The target, a YlxP-like protein from Actinomycetota: MFVGALELDILLGDVHSLKQKRSVVRPVLAEVRKRFAVSVAEAGHTDLHRRTLIGVAVVAEAGEHVRDVLDSCERYVASRPEFELLSAHRRLLGPDD

The starting antibody Fv: VH: QVQLQESGPGLVKPSETLSLTCTVSGFSISDSFLHWVRQAPGKGLEWLGVIDSGSDPYYNTPFTSRLTISVDTSKNQFSLKLSSVTAADTAVYYCARRNNSGGYHWGQGTLVTVSS VL: EIVLTQSPDFQSVTPKEKVTITCRASQSVGISLHWYQQKPDQSPKLLIKHADELLSGIPSRFSGSGSGTDFTLTINSLEAEDAATYYCQQFYRGPRTFGQGTKLEIK

In silico complex, binder last:
């Protein structure tokens, strides 16, 4: 069993409230969850208007599949014009970890 | 159509503050992310930081104590200040704006020399 | 800090040849790597996003590949206007860093 985690640290555009932040971020989370069949949530910077950490988790039998899914998630989130991707850190856990 | 132009003094004395302005036209500043990148003569590129129109900058780690990036939306301008400069800060300074297709529009760069 | 080491530092090339440039990261960066082109006396230009995504308007003779620690930029049939310095950049973890550059010149 392999487990992958991806942390996307993101600067948001012209966002002035936590309510406005939710309206920008939530549709992206919903689309990532639907499109890639992953666990996804805002996993940090929850008290900041202009910053978010999007966390993704996936489990699969093959490590290659985990990497492919995380790659797809990163590409999709980074393609959003309202997001500026600051960093994209990941962890992969296998049977021997 | 999209244009960025860096401007500021070409010569700055050691220990002083380097101050640059990026003036932009041909795009909406309110939804823009602007990056600052520099290049020492004969050397590679160095990323300094990024800011959006909401004035919430993110700095590259080595510069967090000396670098200030700001925006003035009424003037369509982004600014860079680098304090306590040394000869190592001599470089061509570029501003660059990320476009909606994921590419960048770059200014032509401005050389800043740090010398007595 | 993640160090990106490019190879070669310099290469003199003949038009129509295939050119390969490598970028090796000191630790895995997943696919969080871009390729830039900088022609003499010009500003940098982004060619390839996320290791292999060719930007709109970039000639199809350019391609990128790799993930993790080893990345390759390929120019399948070199044109004279491709004489430039090429840089890889990682954004896997701060601080963001560039490779030292690979300069291509035409014979």

Numbering is sequential along each chain. Binder residues carry VH or VL, and unlabeled residues are the target's. VH covers L11 to G13, R50, R51 and the stretch around E84. VL meets the strand from L85 to R90 and a helix bearing D71, E74 and R75. Every structure and binding outcome here is computed, not measured.

Each variant is compared with the template, the best design so far.

## Variant 1

VH takes H to N at position 35 and R to Y at 98, while VL takes G to Q at 30 and D to Y at 52. Both original VH residues engage E84, VL G30 grazes R90, and VL D52 pairs with R75.

Predicted affinity decreases sharply, and no reliable pose emerges. Removing partners for two target charges is a plausible cause.

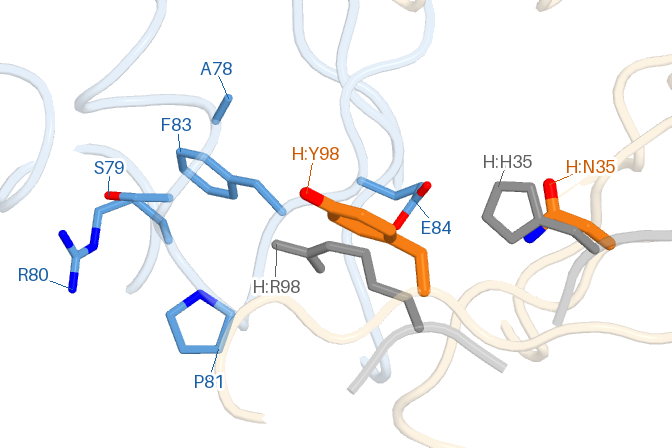
VH R to Y at 98 and H to N at 35, overlaid on the template's pose near F83 and E84, with old side chains gray, new ones orange and target residues blue. In every panel, a dashed line is a polar contact in that particular model; the discussion ignores those that don't recur across predictions.

## Variant 2

The substitutions are R to W at VH position 98, F to W at VL 91 and R to Y at VL 93. The old side chains contact E84, L85 and H89, respectively.

Computed binding goes far down, leaving the placement uncertain. Bulky rings may crowd the site, and tryptophan cannot replace the salt bridge to E84.

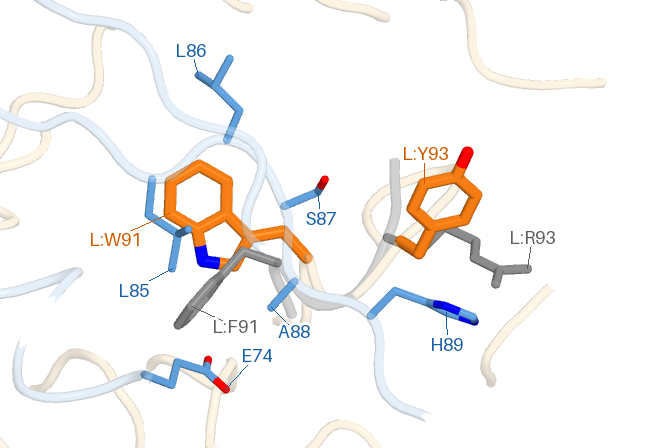
VL F to W at 91 and R to Y at 93, beside L85 to H89.

## Variant 3

VH changes F to K at position 33, D to R at 52, G to Y at 54 and Y to L at 58. VH F33 lies against L11 to G13 and E82 to E84. VH D52 pairs with R50, VH G54 brushes it, and VH Y58 touches R51 and L86.

Predicted binding is much weaker, with no dependable pose. Likely liabilities are a charge replacing the central ring and an arginine facing R50.

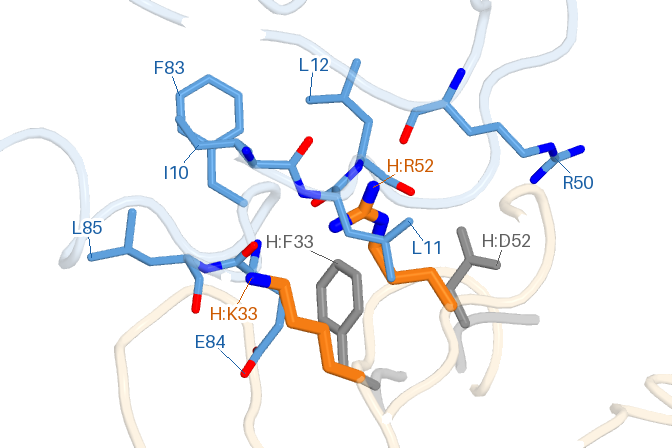
VH F to K at 33 and D to R at 52, overlaid on the template's pose near L11, R50 and F83.

## Variant 4

Y to F at VH position 104 joins three VL substitutions: I to M at 31, Y to D at 92 and R to K at 93. In order, the originals graze E84, contact D71 and R75, cover A88 to R90, and hydrogen-bond to H89.

This variant ranks lower. VL D92 keeps only the A88 contacts and sits near the similarly charged E74, while VL H50 loses its helix contacts. These costs apparently outweigh a new salt bridge between VL R96 and E84.

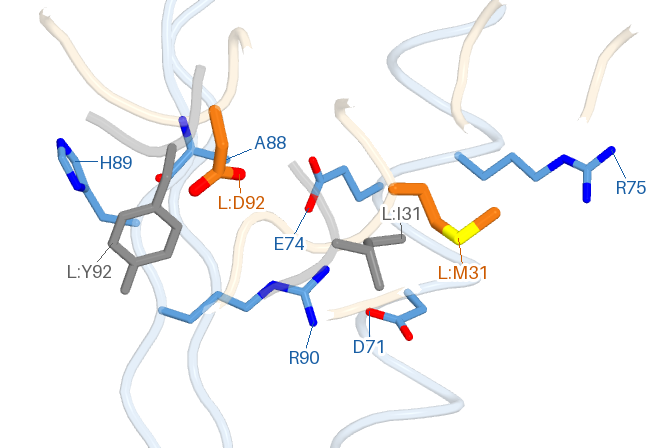
VL Y to D at 92 and I to M at 31, with D71, E74, R75 and A88 to R90.

## Variant 5

VL takes D to E at position 52, a partner of R75, and Y to F at 92, which lies along A88 to R90.

Predicted affinity decreases. The salt bridge and ring packing survive, but the hydrogen bond to the R90 backbone disappears. The tyrosine hydroxyl may therefore matter, though the longer acid could also contribute.

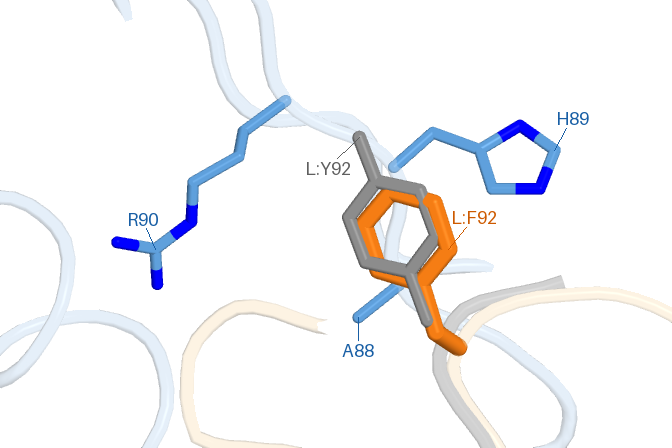
VL Y to F at 92, beside A88, H89 and R90.

## Variant 6

VH receives V to Q at position 50 and D to N at 56, both near L11. VL receives S to F at 32, which hydrogen-bonds to E74, and G to N at 94, which has no stable contact.

The set is computed to be strongly unfavorable, and its pose is unresolved. It may mismatch polarity twice, putting an amide against leucine and a hydrophobic ring against glutamate.

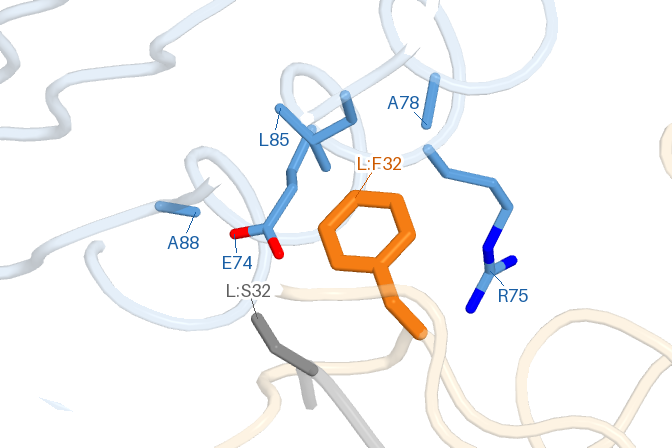
VL S to F at 32, near E74, R75 and A78.

## Variant 7

V to Y at VH position 50 accompanies Y to V at VL 92 and G to T at VL 94. The valine touches L11, the tyrosine spans A88 to R90, and the glycine has no regular partner.

Computed binding drops steeply, without a trustworthy pose. Crowding near L11 and reduced strand coverage are both possible reasons.

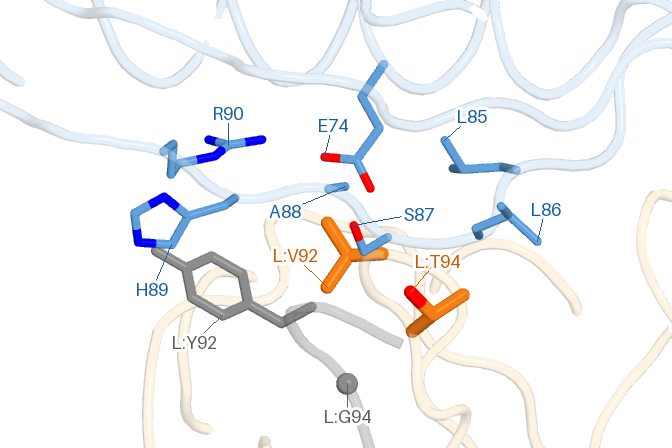
VL Y to V at 92 and G to T at 94, overlaid on the template's pose along L85 to R90.

## Variant 8

The only substitution is Y to V at VH position 58, where the ring rests on R51 and L86.

Predicted affinity increases, and this becomes the template. Valine keeps the L86 contact, VH D52 shifts its packing from G13 to L11 and R50, and VH Y104 gains a hydrogen bond to E84. The smaller side chain probably lets its neighbors settle more closely.

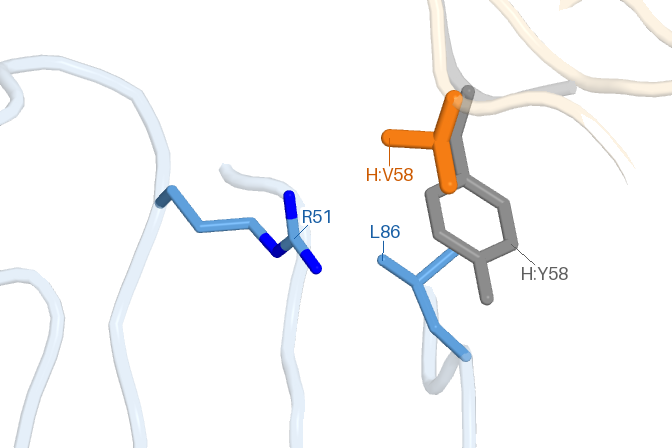
VH Y to V at 58, with R51 and L86.

## Variant 9

VL changes F to L at position 91, which touches L85 and bonds to the A88 backbone, and G to I at 94, which lacks a lasting contact.

Predicted binding is weaker. Leucine keeps the backbone bond but loses L85, and isoleucine only skims L86, so the pair seems to surrender more packing than it adds.

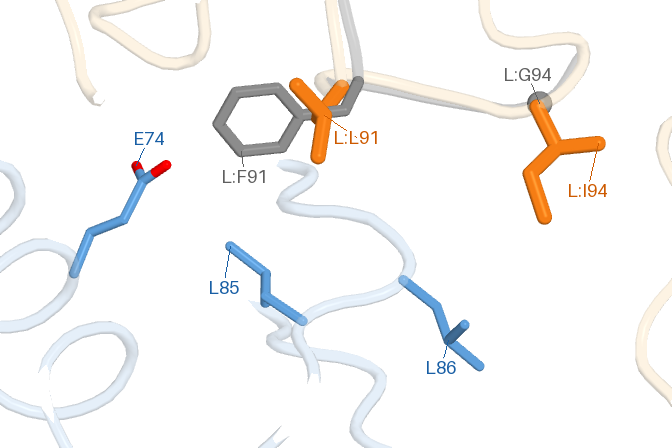
VL F to L at 91 and G to I at 94, near E74, L85 and L86.

## Variant 10

VH takes S to E at position 53, at the edge of R50, and V to W at 58, against L86. VL takes H to N at 50, which contacts E74 and R75.

The variant ranks far lower, despite a new salt bridge from VH E53 to R50. VL N50 no longer reaches E74, and VH Y104 loses its bond to E84. Lost helix contact and renewed bulk at VH 58 are both suspects.

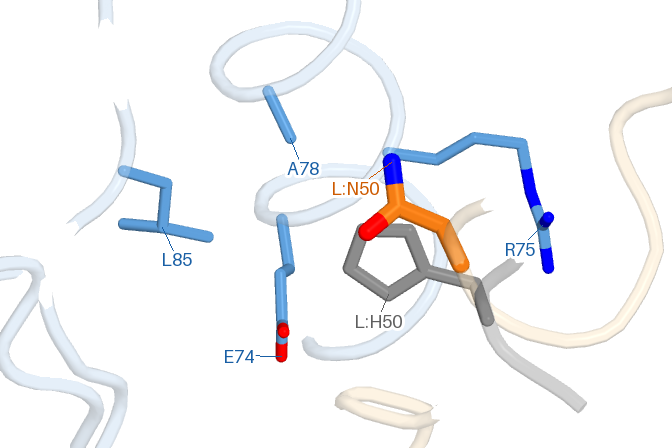
VL H to N at 50, with E74, R75 and A78.

## Variant 11

Here VH has D to G at position 31 and D to N at 52, and VL has R to D at 93. VH D31 has no consistent partner, VH D52 touches L11 and pairs with R50, and VL R93 bonds to H89.

Computed binding is essentially unchanged, so the template stays. VH N52 hydrogen-bonds to R50 and the backbone of L12 and G13. That may offset losing the H89 contact and the bond from VH H35 to E84.

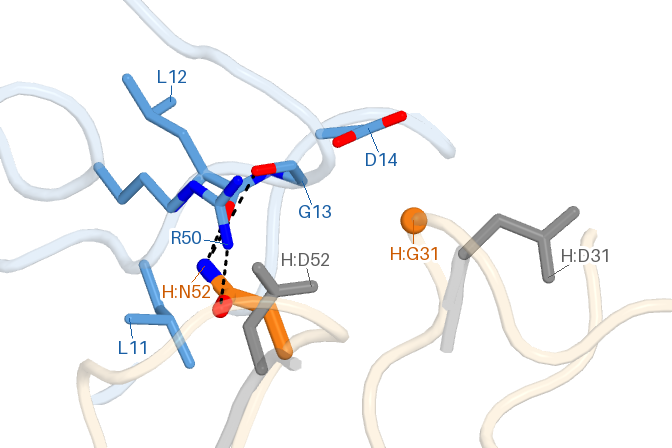
VH D to N at 52 and D to G at 31, near L11 to D14 and R50.

## Variant 12

D to N at VH position 52 is combined with E to L at VL 53. The two acids form salt bridges with R50 and R75, respectively.

Predicted affinity decreases. VH N52 rests on L11 and G13 without hydrogen bonds, and VL L53 makes no sustained contact. Two salt bridges go with little in return, which likely explains the decline.

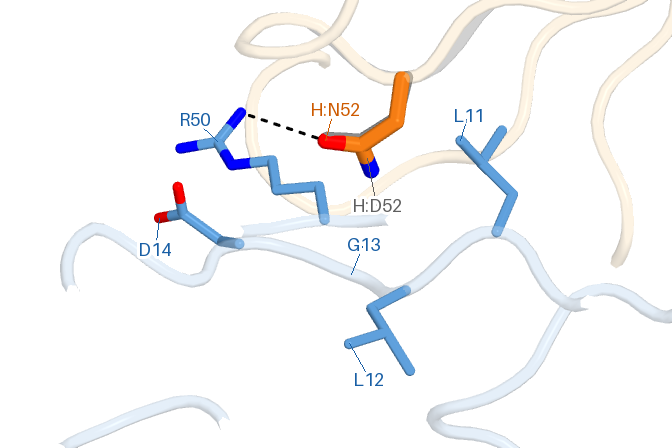
VH D to N at 52, with L11, G13 and R50.

## Variant 13

VH takes D to N at position 52, S to G at 55 and N to K at 100. The first two originals contact R50, while the third has no steady partner.

Predicted binding is stronger, and all three carry forward. VH N52 bonds to the backbone of L12 and G13, while R50 gains a salt bridge from VH D56 and a backbone bond from VH G54. Glycine may allow this loop rearrangement. VH K100 makes no stable contact, and no substitution is isolated.

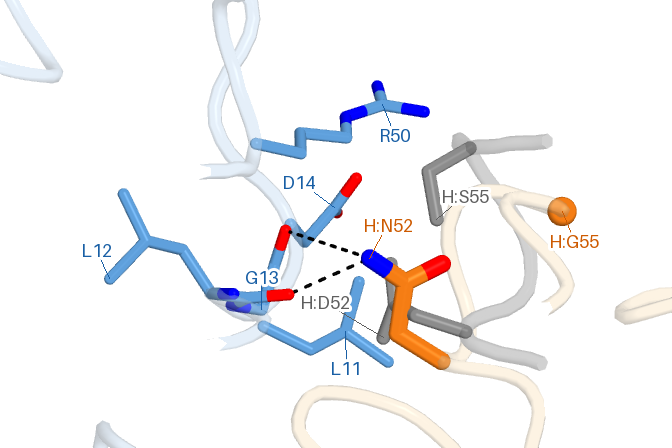
VH D to N at 52 and S to G at 55, beside L12, G13 and R50.

## Variant 14

I to M at VL position 31 now appears alone. The template's isoleucine sits against D71, E74 and R75.

Computed binding goes down sharply. Methionine retains only D71, and VL H50 loses its hydrogen bond to E74. A compact, branched side chain seems to fit this helix better than a flexible one, which may also bear on variant 4.

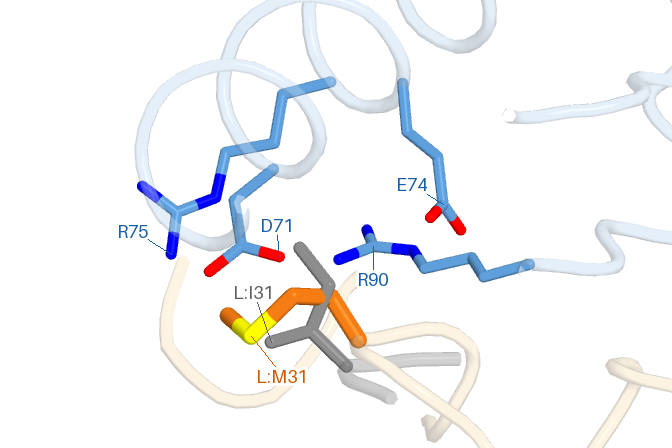
VL I to M at 31, with D71, E74 and R75.

## Variant 15

G to R at VH position 54 comes with F to L at VL 91. The glycine's backbone bonds to R50, and the phenylalanine touches L85.

The pair is computed to be favorable and enters the template. VH R54 reaches D14, H16 and R50, despite sharing the last one's charge. VL L91 and VL Y92 gain backbone bonds to A88 and H89, respectively. Since the leucine also appears in variant 9, the gain may come from the arginine or depend on context.

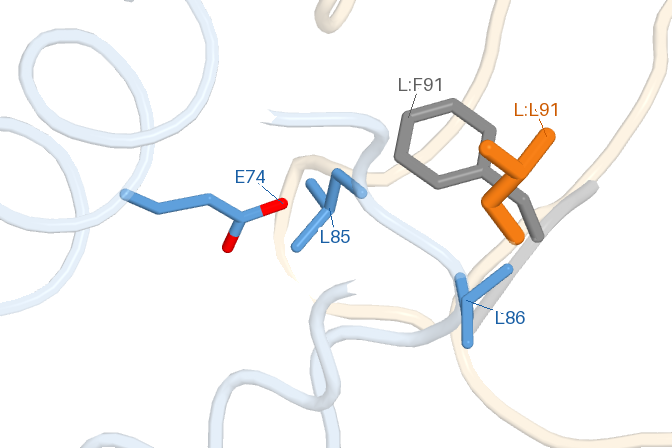
VL F to L at 91, near E74, L85 and L86.

## Variant 16

The substitutions are V to Y at VH position 50, D to Y at VL 52 and R to Y at VL 93. The valine lightly touches L11, E84 and L86, the aspartate pairs with R75, and the arginine contacts H89.

Predicted affinity decreases greatly, and no convincing pose remains. As in variant 7, tyrosine may be too large for VH 50, and removing a partner of R75 probably adds to the cost.

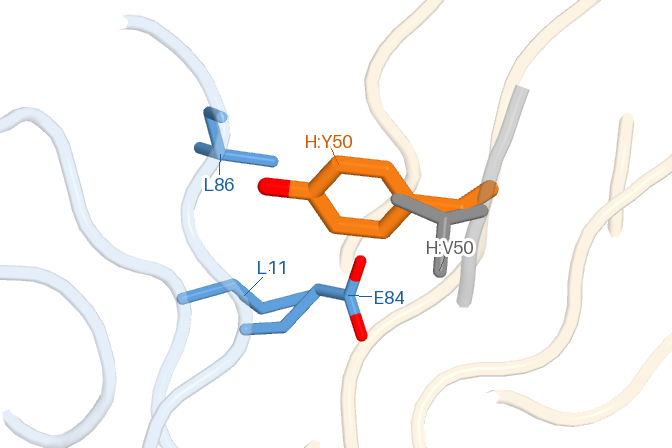
VH V to Y at 50, overlaid on the template's pose near L11, E84 and L86.

## Variant 17

VH takes S to Y at position 30, and VL takes R to D at 93, G to I at 94 and P to D at 95. Of the originals, only VL R93 has a persistent contact, with H89.

This variant ranks higher and becomes the template. VL I94 packs against L86, VL D93 bonds to H89, and VH Y30 grazes D14, while VL D95 finds no regular partner. Replacing proline may help isoleucine reach further than in variant 9. The added packing could outweigh the lost hydrogen bonds, including the one from VL H50 to E74.

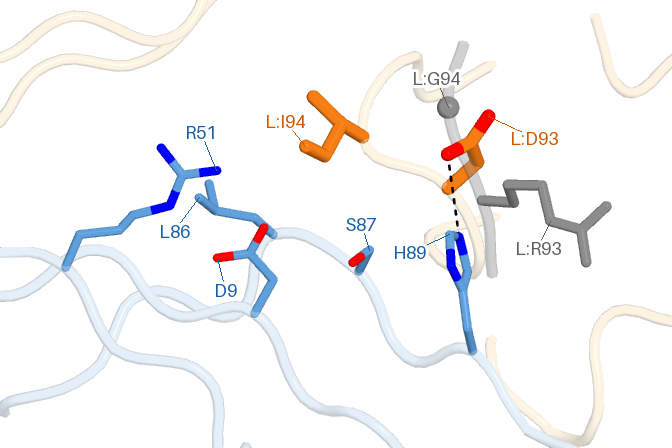
VL R to D at 93 and G to I at 94, with L86, S87 and H89.

## The resulting design

Variant 17 is the best overall, with predicted binding far stronger than at the start: VH: QVQLQESGPGLVKPSETLSLTCTVSGFSIYDSFLHWVRQAPGKGLEWLGVINSRGDPVYNTPFTSRLTISVDTSKNQFSLKLSSVTAADTAVYYCARRNKSGGYHWGQGTLVTVSS VL: EIVLTQSPDFQSVTPKEKVTITCRASQSVGISLHWYQQKPDQSPKLLIKHADELLSGIPSRFSGSGSGTDFTLTINSLEAEDAATYYCQQLYDIDRTFGQGTKLEIK

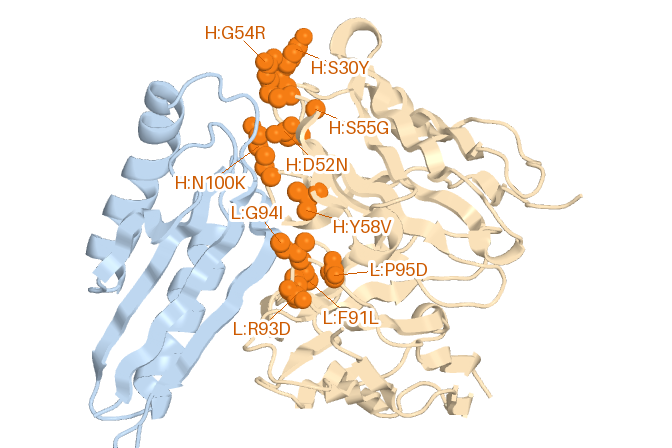
The whole final complex, with the target pale blue, the binder pale orange and side chains that differ from the start as orange spheres.

In VH, the predictions favor an aromatic F33 across the target's two loops, with VH H35 and VH R98 as polar partners for E84, joined by VL R96. They favor small hydrophobic residues at VH 50 and 58. An amide at VH 52 suits the L12 backbone when VH D56 pairs with R50, and a long VH R54 extends the interface to D14 and H16.

In VL, they favor branched I31, small polar VL S32 and the ring of VL H50 against the helix, with acids at VL 52 and 53 facing R75. Along the strand, they favor tyrosine at VL 92, a hydrogen-bonding residue at VL 93 and, in the final loop context, isoleucine at VL 94 against L86.

The clearest substitution to avoid is methionine at VL 31. With less certainty, because these changes come in groups, the predictions also disfavor large rings at VH 50, replacing VL Y92, and stripping E84 or R75 of their charged partners.